# Editing a nanobody against a methyltransferase DNA-binding domain

The target is the methylated-DNA-[protein]-cysteine S-methyltransferase DNA binding domain-containing protein of Terasakiispira papahanaumokuakeensis, or possibly one domain of it.

Target sequence: MSPGLARLVEVLALLPPGRLMTYGELARQAALGSPRMSARLLGQLPDRERLPWWRIVNAQRRISEHGAQDEQHQRLAEEGLLPDTRGRYPISAFWP

Starting nanobody (VHH), 112 residues: EVQLVESGGGLVQAGGSLRLSCVASGITLKNNINAWYRQPPGNERDWVATIYNSRSAYADSVKGRFTVSRDNAKNTLYLQMNSLEPEDTATYYCWDDFNKIWGQGTLVTVSS

Here is the predicted structure of the unmutated complex.
Amino acid sequence: MSPGLARLVEVLALLPPGRLMTYGELARQAALGSPRMSARLLGQLPDRERLPWWRIVNAQRRISEHGAQDEQHQRLAEEGLLPDTRGRYPISAFWP
Amino acid sequence: EVQLVESGGGLVQAGGSLRLSCVASGITLKNNINAWYRQPPGNERDWVATIYNSRSAYADSVKGRFTVSRDNAKNTLYLQMNSLEPEDTATYYCWDDFNKIWGQGTLVTVSS
Repeated sequence: MSPGLARLVEVLALLPPGRLMTYGELARQAALGSPRMSARLLGQLPDRERLPWWRIVNAQRRISEHGAQDEQHQRLAEEGLLPDTRGRYPISAFWP
Repeated sequence: EVQLVESGGGLVQAGGSLRLSCVASGITLKNNINAWYRQPPGNERDWVATIYNSRSAYADSVKGRFTVSRDNAKNTLYLQMNSLEPEDTATYYCWDDFNKIWGQGTLVTVSS
């Protein structure tokens, strides 16, 4: 596992259920160079079923178009998170 | 039947130690994200420690004093708590993120 991916996994594993983080904040906490790097490394997770990738949304507080958008929406709903009519998740849900 | 059951809580003097256990049944903890949380009286539930495979992370308030570990053969999560302080008084809960289940909690009271 690369050092960057290892740092990202460590930050991601701390993100509690029912809480969200942006790609940019994930990148900052994992000491990555950009939000795009965090998005890239999320695609390389060693255990996608168990690591909470679904708790990461874009800077507009919306789910990005990455191919698993419906699954992400469902997993967030199971954690009590629903977006508004414009697809935005509540500011109060963001971690920390 | 799926459940997490904490044990090992009790009354302890400041400076003392306790070891909490969380036994899982009906699920396997191996390869899951497992965590300890605590709820001080009259407060919200706070994150304490997380373990994923061989990696662990801790809240700043417990770093260096608490150690989370997991025995996959016993399907049991542990929290070793050393140098306990009165502010560590709380009900401690274990959590399995994959199955989305909490334990019932075990009360730790630290007296000065």

The site comprises the target's helical residues V9, E10, A13 and L14 and its loop residues P16, P17, E49, R50, L51 and W95, a mix of nonpolar surface and charge. In the starting design, binder CDR2 lies against the helical part, CDR1 reaches target A13 and the loop around R50, and CDR3 meets that same loop and target P17.

Every structure and every statement about binding here comes from computation, with no experiment behind it. A script chooses the edits and applies them to the incumbent, the best design so far. Numbering is sequential along each chain and follows no antibody scheme; edits are always to the binder.

## CDR2 and CDR3 at the target's charged residues

Design 1 is R55L+F98Q. Binder R55, in CDR2, rests against target E10 and forms a salt bridge with it, while F98, in CDR3, lies on target E49 and R50. The predicted consequence is that binding worsens greatly. No reliable pose emerges, so the loss cannot be traced to a contact or assigned to either edit.

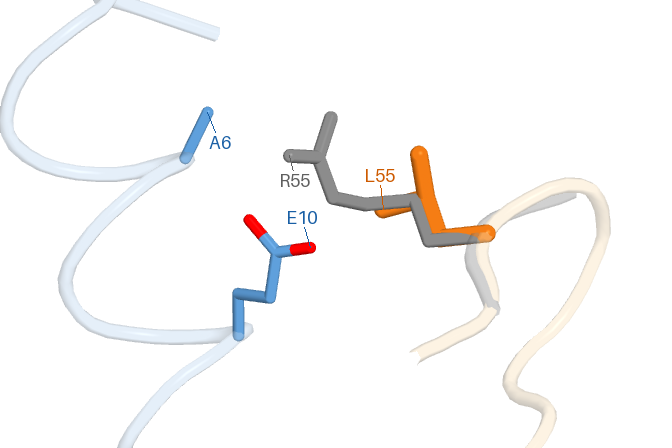
R55L is overlaid on the earlier pose near target A6 and E10, with the old side chain gray, the new one orange and target residues blue. In every panel, a dashed line is a polar contact in that particular model; the text counts only contacts that most of the models share.

Design 2 is R55A alone, again replacing the arginine that pairs with target E10. The R55A variant is predicted to bind better and becomes the incumbent. A55 sits against target L14, and binder Y52 now touches target V9, E10 and A13, where it previously touched V9 and L51. A small side chain may let CDR2 settle more snugly on the helix, which could be worth more than the salt bridge.

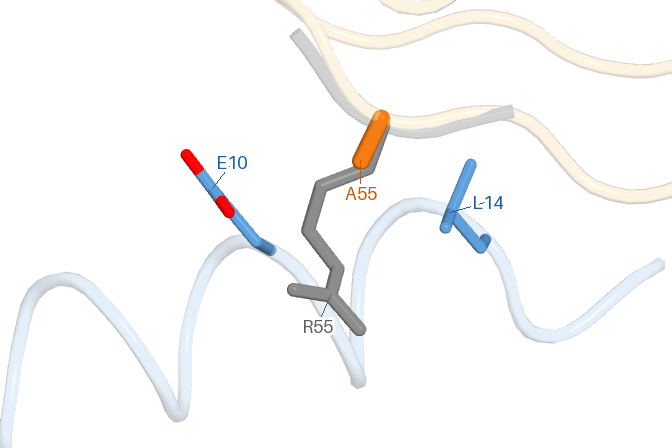
R55A is shown with target E10 and L14, the old binder superimposed on the new pose.

## The CDRs around target A13 and R50

Design 3 is I33L, at a CDR1 residue that contacts target A13. Relative to the incumbent, I33L is expected to bind worse, and it is dropped. L33 touches target A13 and P52, and binder N32 gains a hydrogen bond to target R50. Binder D97 gains a salt bridge to target R55 but also approaches the like charge of target E79. That repulsion, or leucine's different branching, may outweigh the added contacts.

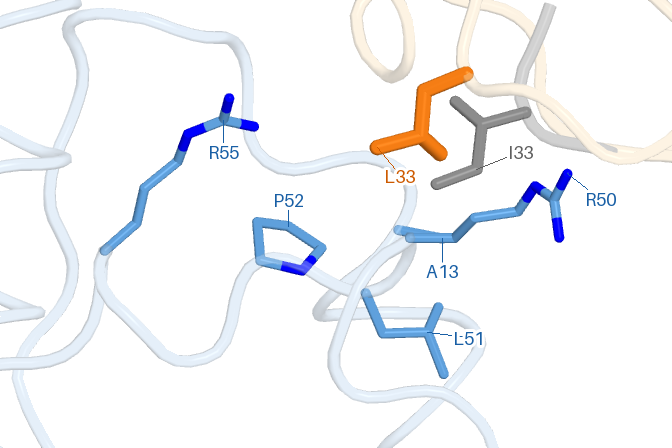
I33L appears among target A13, R50, L51, P52 and R55.

Design 4 is D97P, replacing a CDR3 aspartate that only grazes target R50. Upon this edit, the modelled complex forms less readily, so D97 stays. Proline also grazes R50. Binder N32 and I33 gain contacts with target R50, and W47 with target P17, but T50 loses target L14. Proline restricts the backbone, and the resulting adjustment may cost useful packing on the helix.

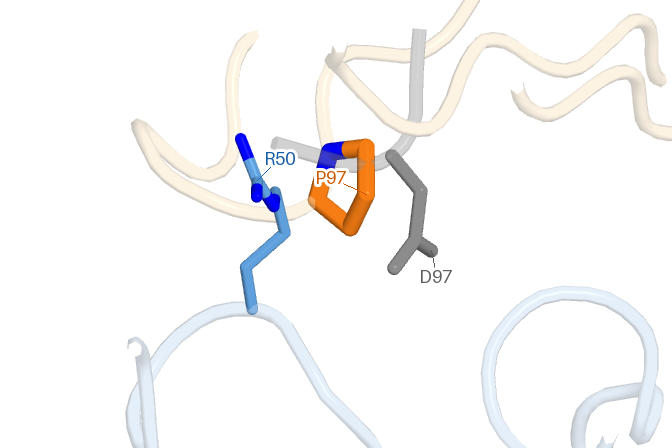
D97P is drawn beside target R50.

Design 5 is D97Y, at the same aspartate on the fringe of target R50. For this edit, the computed result is much weaker binding. The model cannot place the variant with confidence. A large neutral ring may be a poor substitute for a small acid beside an arginine.

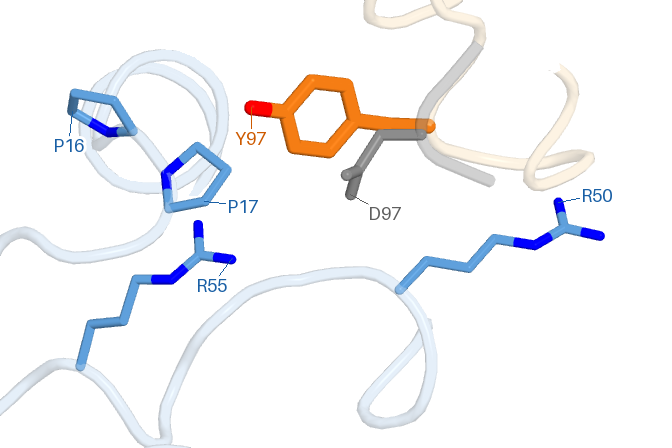
D97Y is shown with target P16, P17, R50 and R55.

Design 6 is Y52K, in CDR2, where the tyrosine covers target V9, E10 and A13. The Y52K variant is predicted to bind far worse, and Y52 is kept. There is no dependable pose to inspect. Lysine could in principle pair with target E10, but its flexible chain probably cannot replace a broad ring laid across the helix.

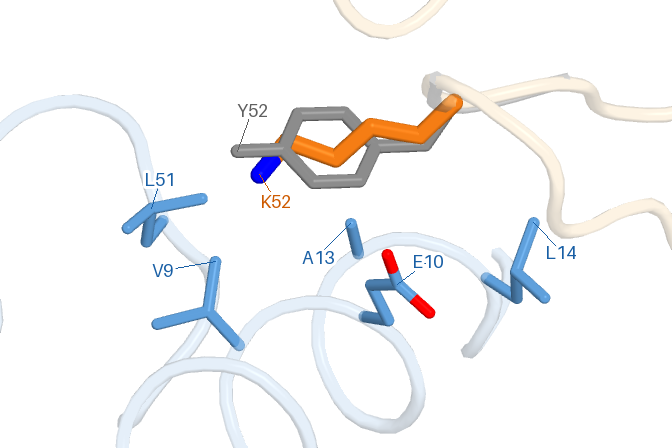
Y52K is overlaid on the earlier pose beside target V9, E10, A13, L14 and L51.

Design 7 is S56A+F98D. Binder S56, in CDR2, makes only glancing contact with target L14, while F98 rests on target R50 and L51. Relative to the incumbent, the pair is expected to bind better, and both edits are carried forward with R55A. A56 remains marginal, whereas D98 lies against target R50 and forms a salt bridge with it. Binder N31 gains a backbone hydrogen bond to that arginine, I33 also reaches it, and A55 meets target E10. Charge pairing is a plausible source of the gain, although the two edits are not tested separately.

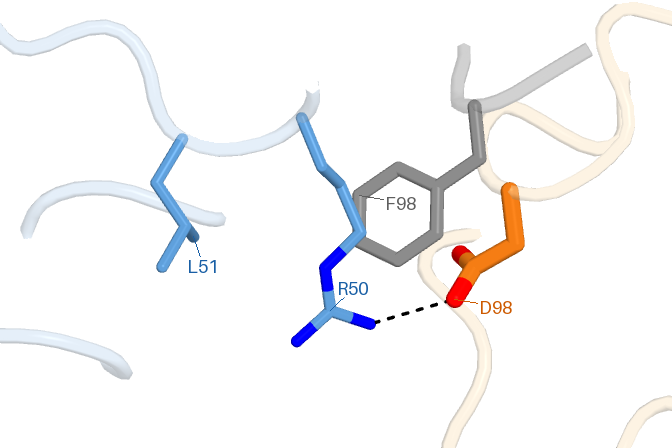
F98D is drawn with target R50 and L51.

Design 8 is I33Q, where the isoleucine now touches both target A13 and R50. Upon I33Q, the complex is predicted to form far less readily, and the incumbent stands. The binder has no well-defined placement. A polar amide is probably ill suited to the methyl of target A13 and the hydrocarbon stem of R50.

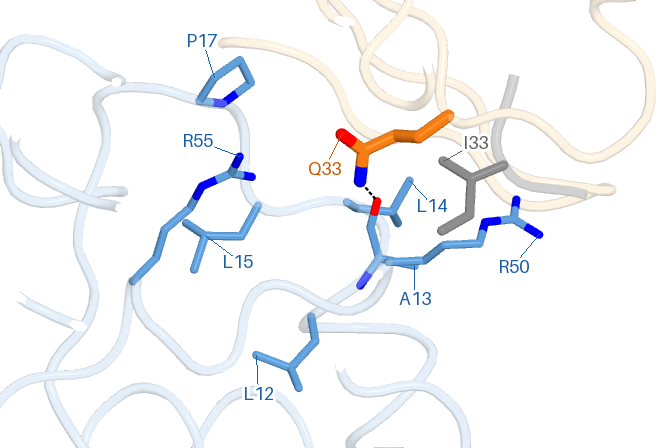
I33Q appears with target L12, A13, L14, L15, P17, R50 and R55.

Design 9 is D97E, which adds a methylene to the aspartate that just brushes target R50. The predicted effect is that binding improves, making R55A+S56A+D97E+F98D the incumbent. E97 now packs against target R50, and binder K100 gains a hydrogen bond to the backbone of target E49. The longer side chain seems to supply reach while keeping a negative charge near the arginine, though it forms no salt bridge of its own.

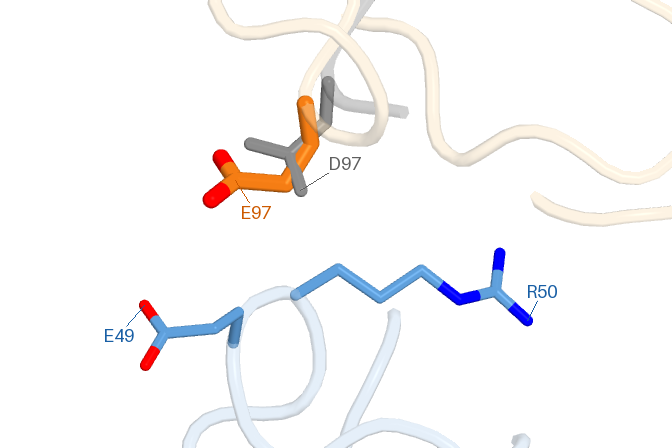
D97E is shown next to target E49 and R50.

## CDR2 away from the target, and the CDR1 contact

Design 10 is I51P, at a CDR2 residue with no persistent target contact. The I51P variant is computed to bind far worse and is discarded. P51 makes no lasting contact either, but the binder adopts a different pose. Proline removes a backbone hydrogen-bond donor and may distort the segment that presents binder T50 and Y52 to the helix.

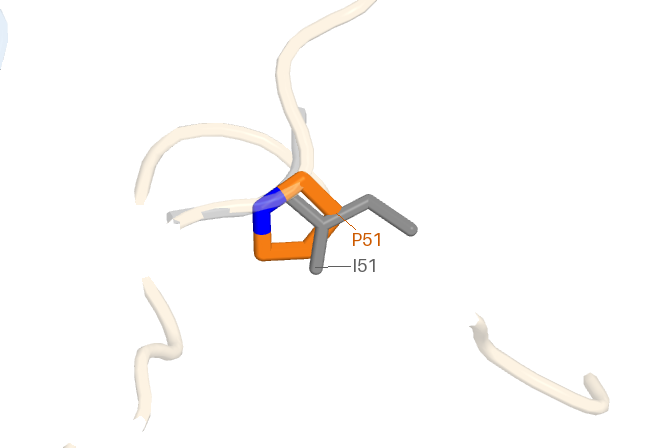
I51P is shown with the old binder superimposed on the new pose and no target residue near enough to draw.

Design 11 is I33W, replacing the isoleucine against target A13 and R50. Relative to the incumbent, I33W is predicted to bind far worse. No trustworthy pose results. Tryptophan is largely nonpolar, so the likelier difficulty is fitting its bulky ring between the helix and the loop.

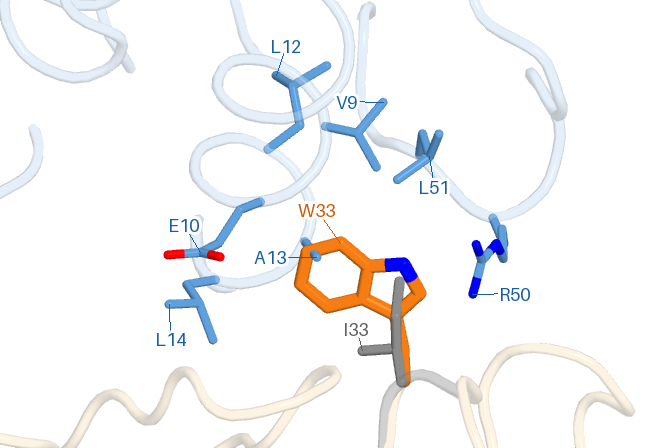
I33W is overlaid on the earlier pose among target residues including V9, A13, R50 and L51.

Design 12 is S54E, at a CDR2 serine that does not consistently touch the target. Upon S54E, the modelled complex forms about as readily, and the incumbent keeps its serine. E54 likewise finds no steady partner, so the added charge probably lies too far from the target to matter.

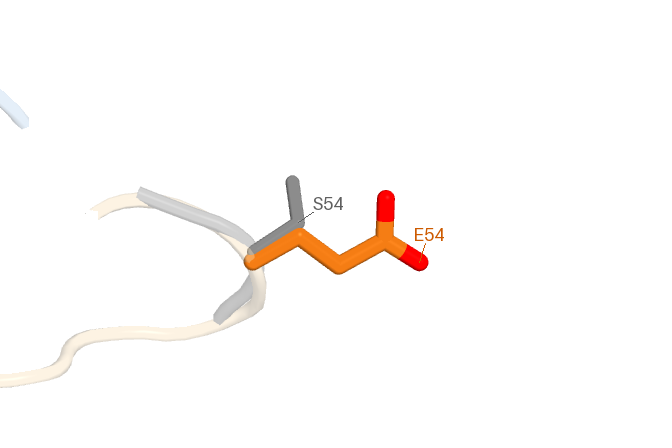
S54E is shown with no target residue in drawing range.

## CDR3 and CDR1 beside target R50

Design 13 is D98W, replacing the aspartate that lies against target R50 and pairs with its charge. Here the computed consequence is a large loss of binding. W98 still touches R50, but the salt bridge is gone, as are the N31 hydrogen bond and I33 packing to that arginine. Binder Y37 also loses target P17, while E97 gains a salt bridge to target R55. The indole appears both to forfeit the charge pair and to unsettle the surrounding interface, and D98 stays.

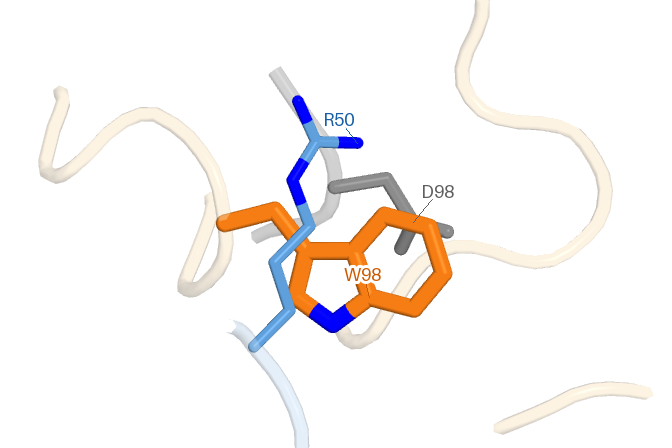
D98W is drawn against target R50.

Design 14 is I33Y, again at the isoleucine touching target A13 and R50. The I33Y variant is expected to bind much worse. Its placement is uncertain, but the result agrees with I33W in suggesting too little room for an aromatic ring.

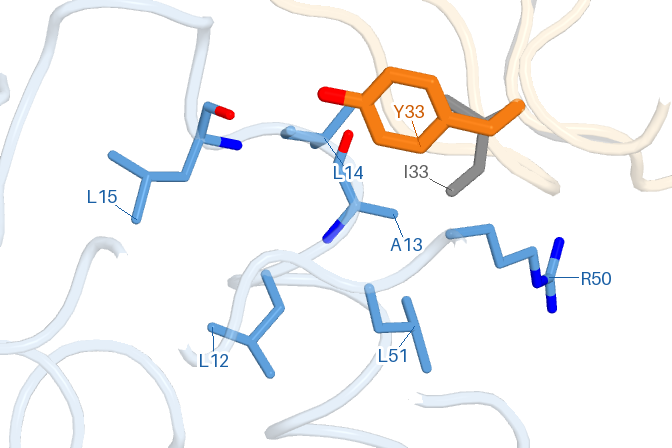
I33Y appears with target L12, A13, L14, L15, R50 and L51.

Design 15 is E97F, replacing the glutamate that rests on target R50. Relative to the incumbent, E97F is predicted to bind far worse, and E97 remains. The model settles on no convincing pose. As with tyrosine here, an acid gives way to a ring, and lost charge, added bulk or both may be responsible.

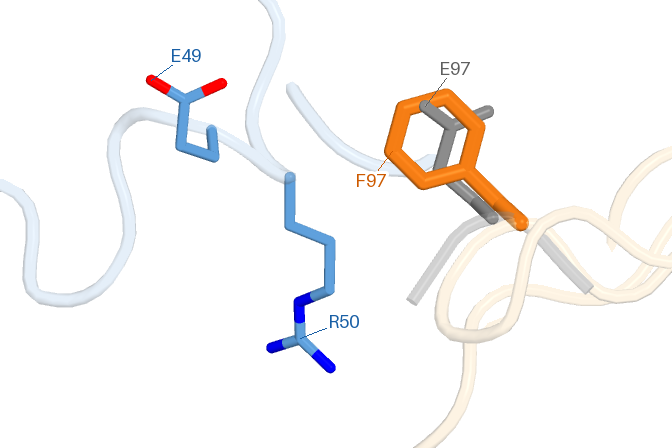
E97F is shown beside target E49 and R50.

## Along the helix and the R50 loop

Design 16 is A57S+D98G. Binder A57, in CDR2, contacts target L14, and D98 holds the salt bridge to target R50. Upon these edits, the complex is expected to form less readily, and neither is kept. S57 still touches L14 and adds a hydrogen bond to its backbone, while G98 scarcely reaches R50. The lost charge pair probably outweighs the new hydrogen bond, but the effect of either edit alone is unknown.

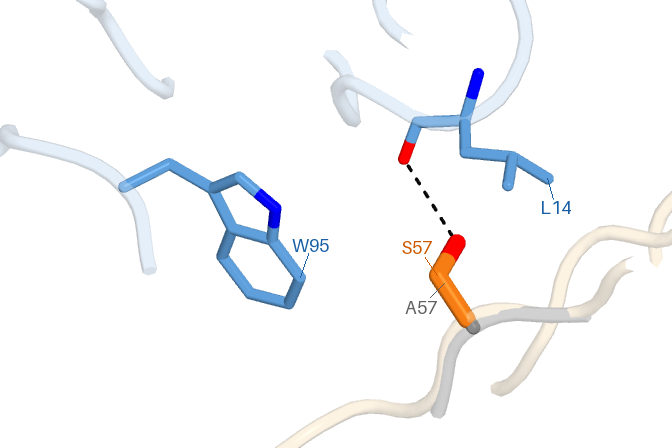
A57S is drawn with target L14 and W95.

Design 17 is I51L, at the CDR2 isoleucine that lacks a steady target contact. The prediction for this edit is that binding roughly holds, so the incumbent is unchanged. The leucine has no regular target partner either. Unlike proline, it presumably preserves the local backbone and the binder's internal packing.

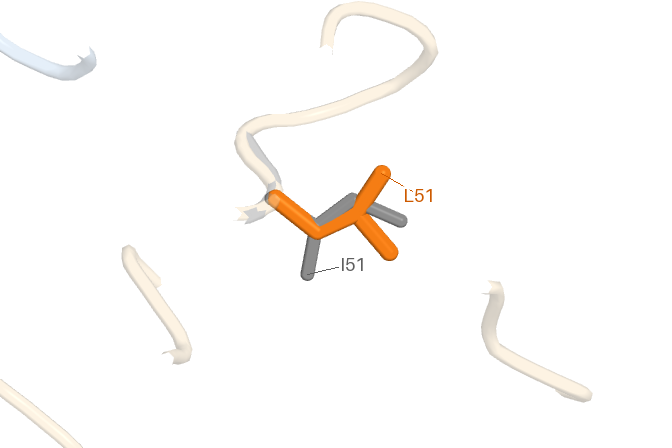
I51L is shown with no target residue close enough to include.

Design 18 is I33V, which takes one carbon from the side chain touching target A13 and R50. The I33V variant is predicted to bind far worse and is not retained. V33 keeps R50 but loses A13. Valine shares isoleucine's branching and nonpolar character, yet seems too short to span both target residues.

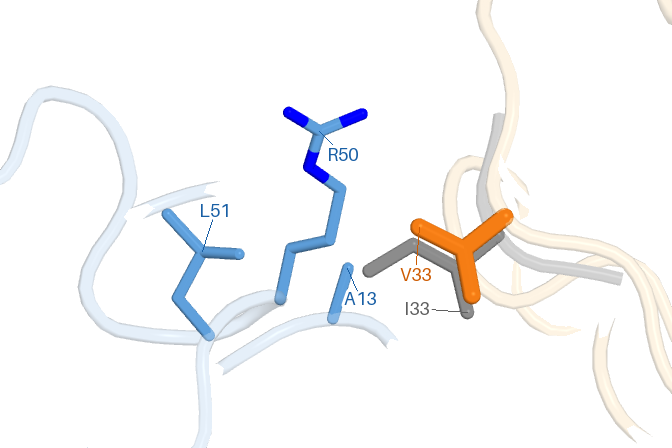
I33V appears with target A13, R50 and L51.

## The whole interface

The best design overall is design 9, carrying R55A+S56A+D97E+F98D. It is predicted to bind far better than the starting nanobody, and its interface is modelled with confidence.

Final sequence: EVQLVESGGGLVQAGGSLRLSCVASGITLKNNINAWYRQPPGNERDWVATIYNSAAAYADSVKGRFTVSRDNAKNTLYLQMNSLEPEDTATYYCWDEDNKIWGQGTLVTVSS

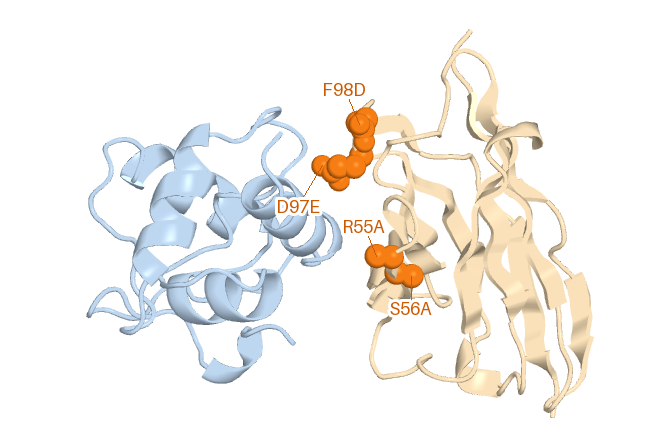
The whole final complex shows the target in pale blue, the binder in pale orange and the side chains that differ from the start as orange spheres.

Along the target's helix, the predictions favor close packing by uncharged side chains. Binder Y52 covers target V9, E10 and A13, T50 and A57 meet target L14, and a small residue at 55 does better than an arginine paired with target E10. The binder's framework adds Y37 against target P17 and W47 against target P16 and W95, though neither is tested by an edit.

Around target R50, they favor acids: a glutamate at binder position 97, long enough to pack, and an aspartate at 98 for the salt bridge. Hydrogen bonds from binder N31 to target R50 and from K100 to the backbone of target E49 accompany them. Binder I33 links this patch to the helix, and isoleucine is preferred over every shorter, differently branched, polar or aromatic replacement tried.

The predictions argue against aromatic rings at binder positions 33 and 97, tryptophan at 98, lysine at 52, and proline at 51 or 97. Away from the contact surface, leucine at 51 and glutamate at 54 are tolerated but offer no predicted gain.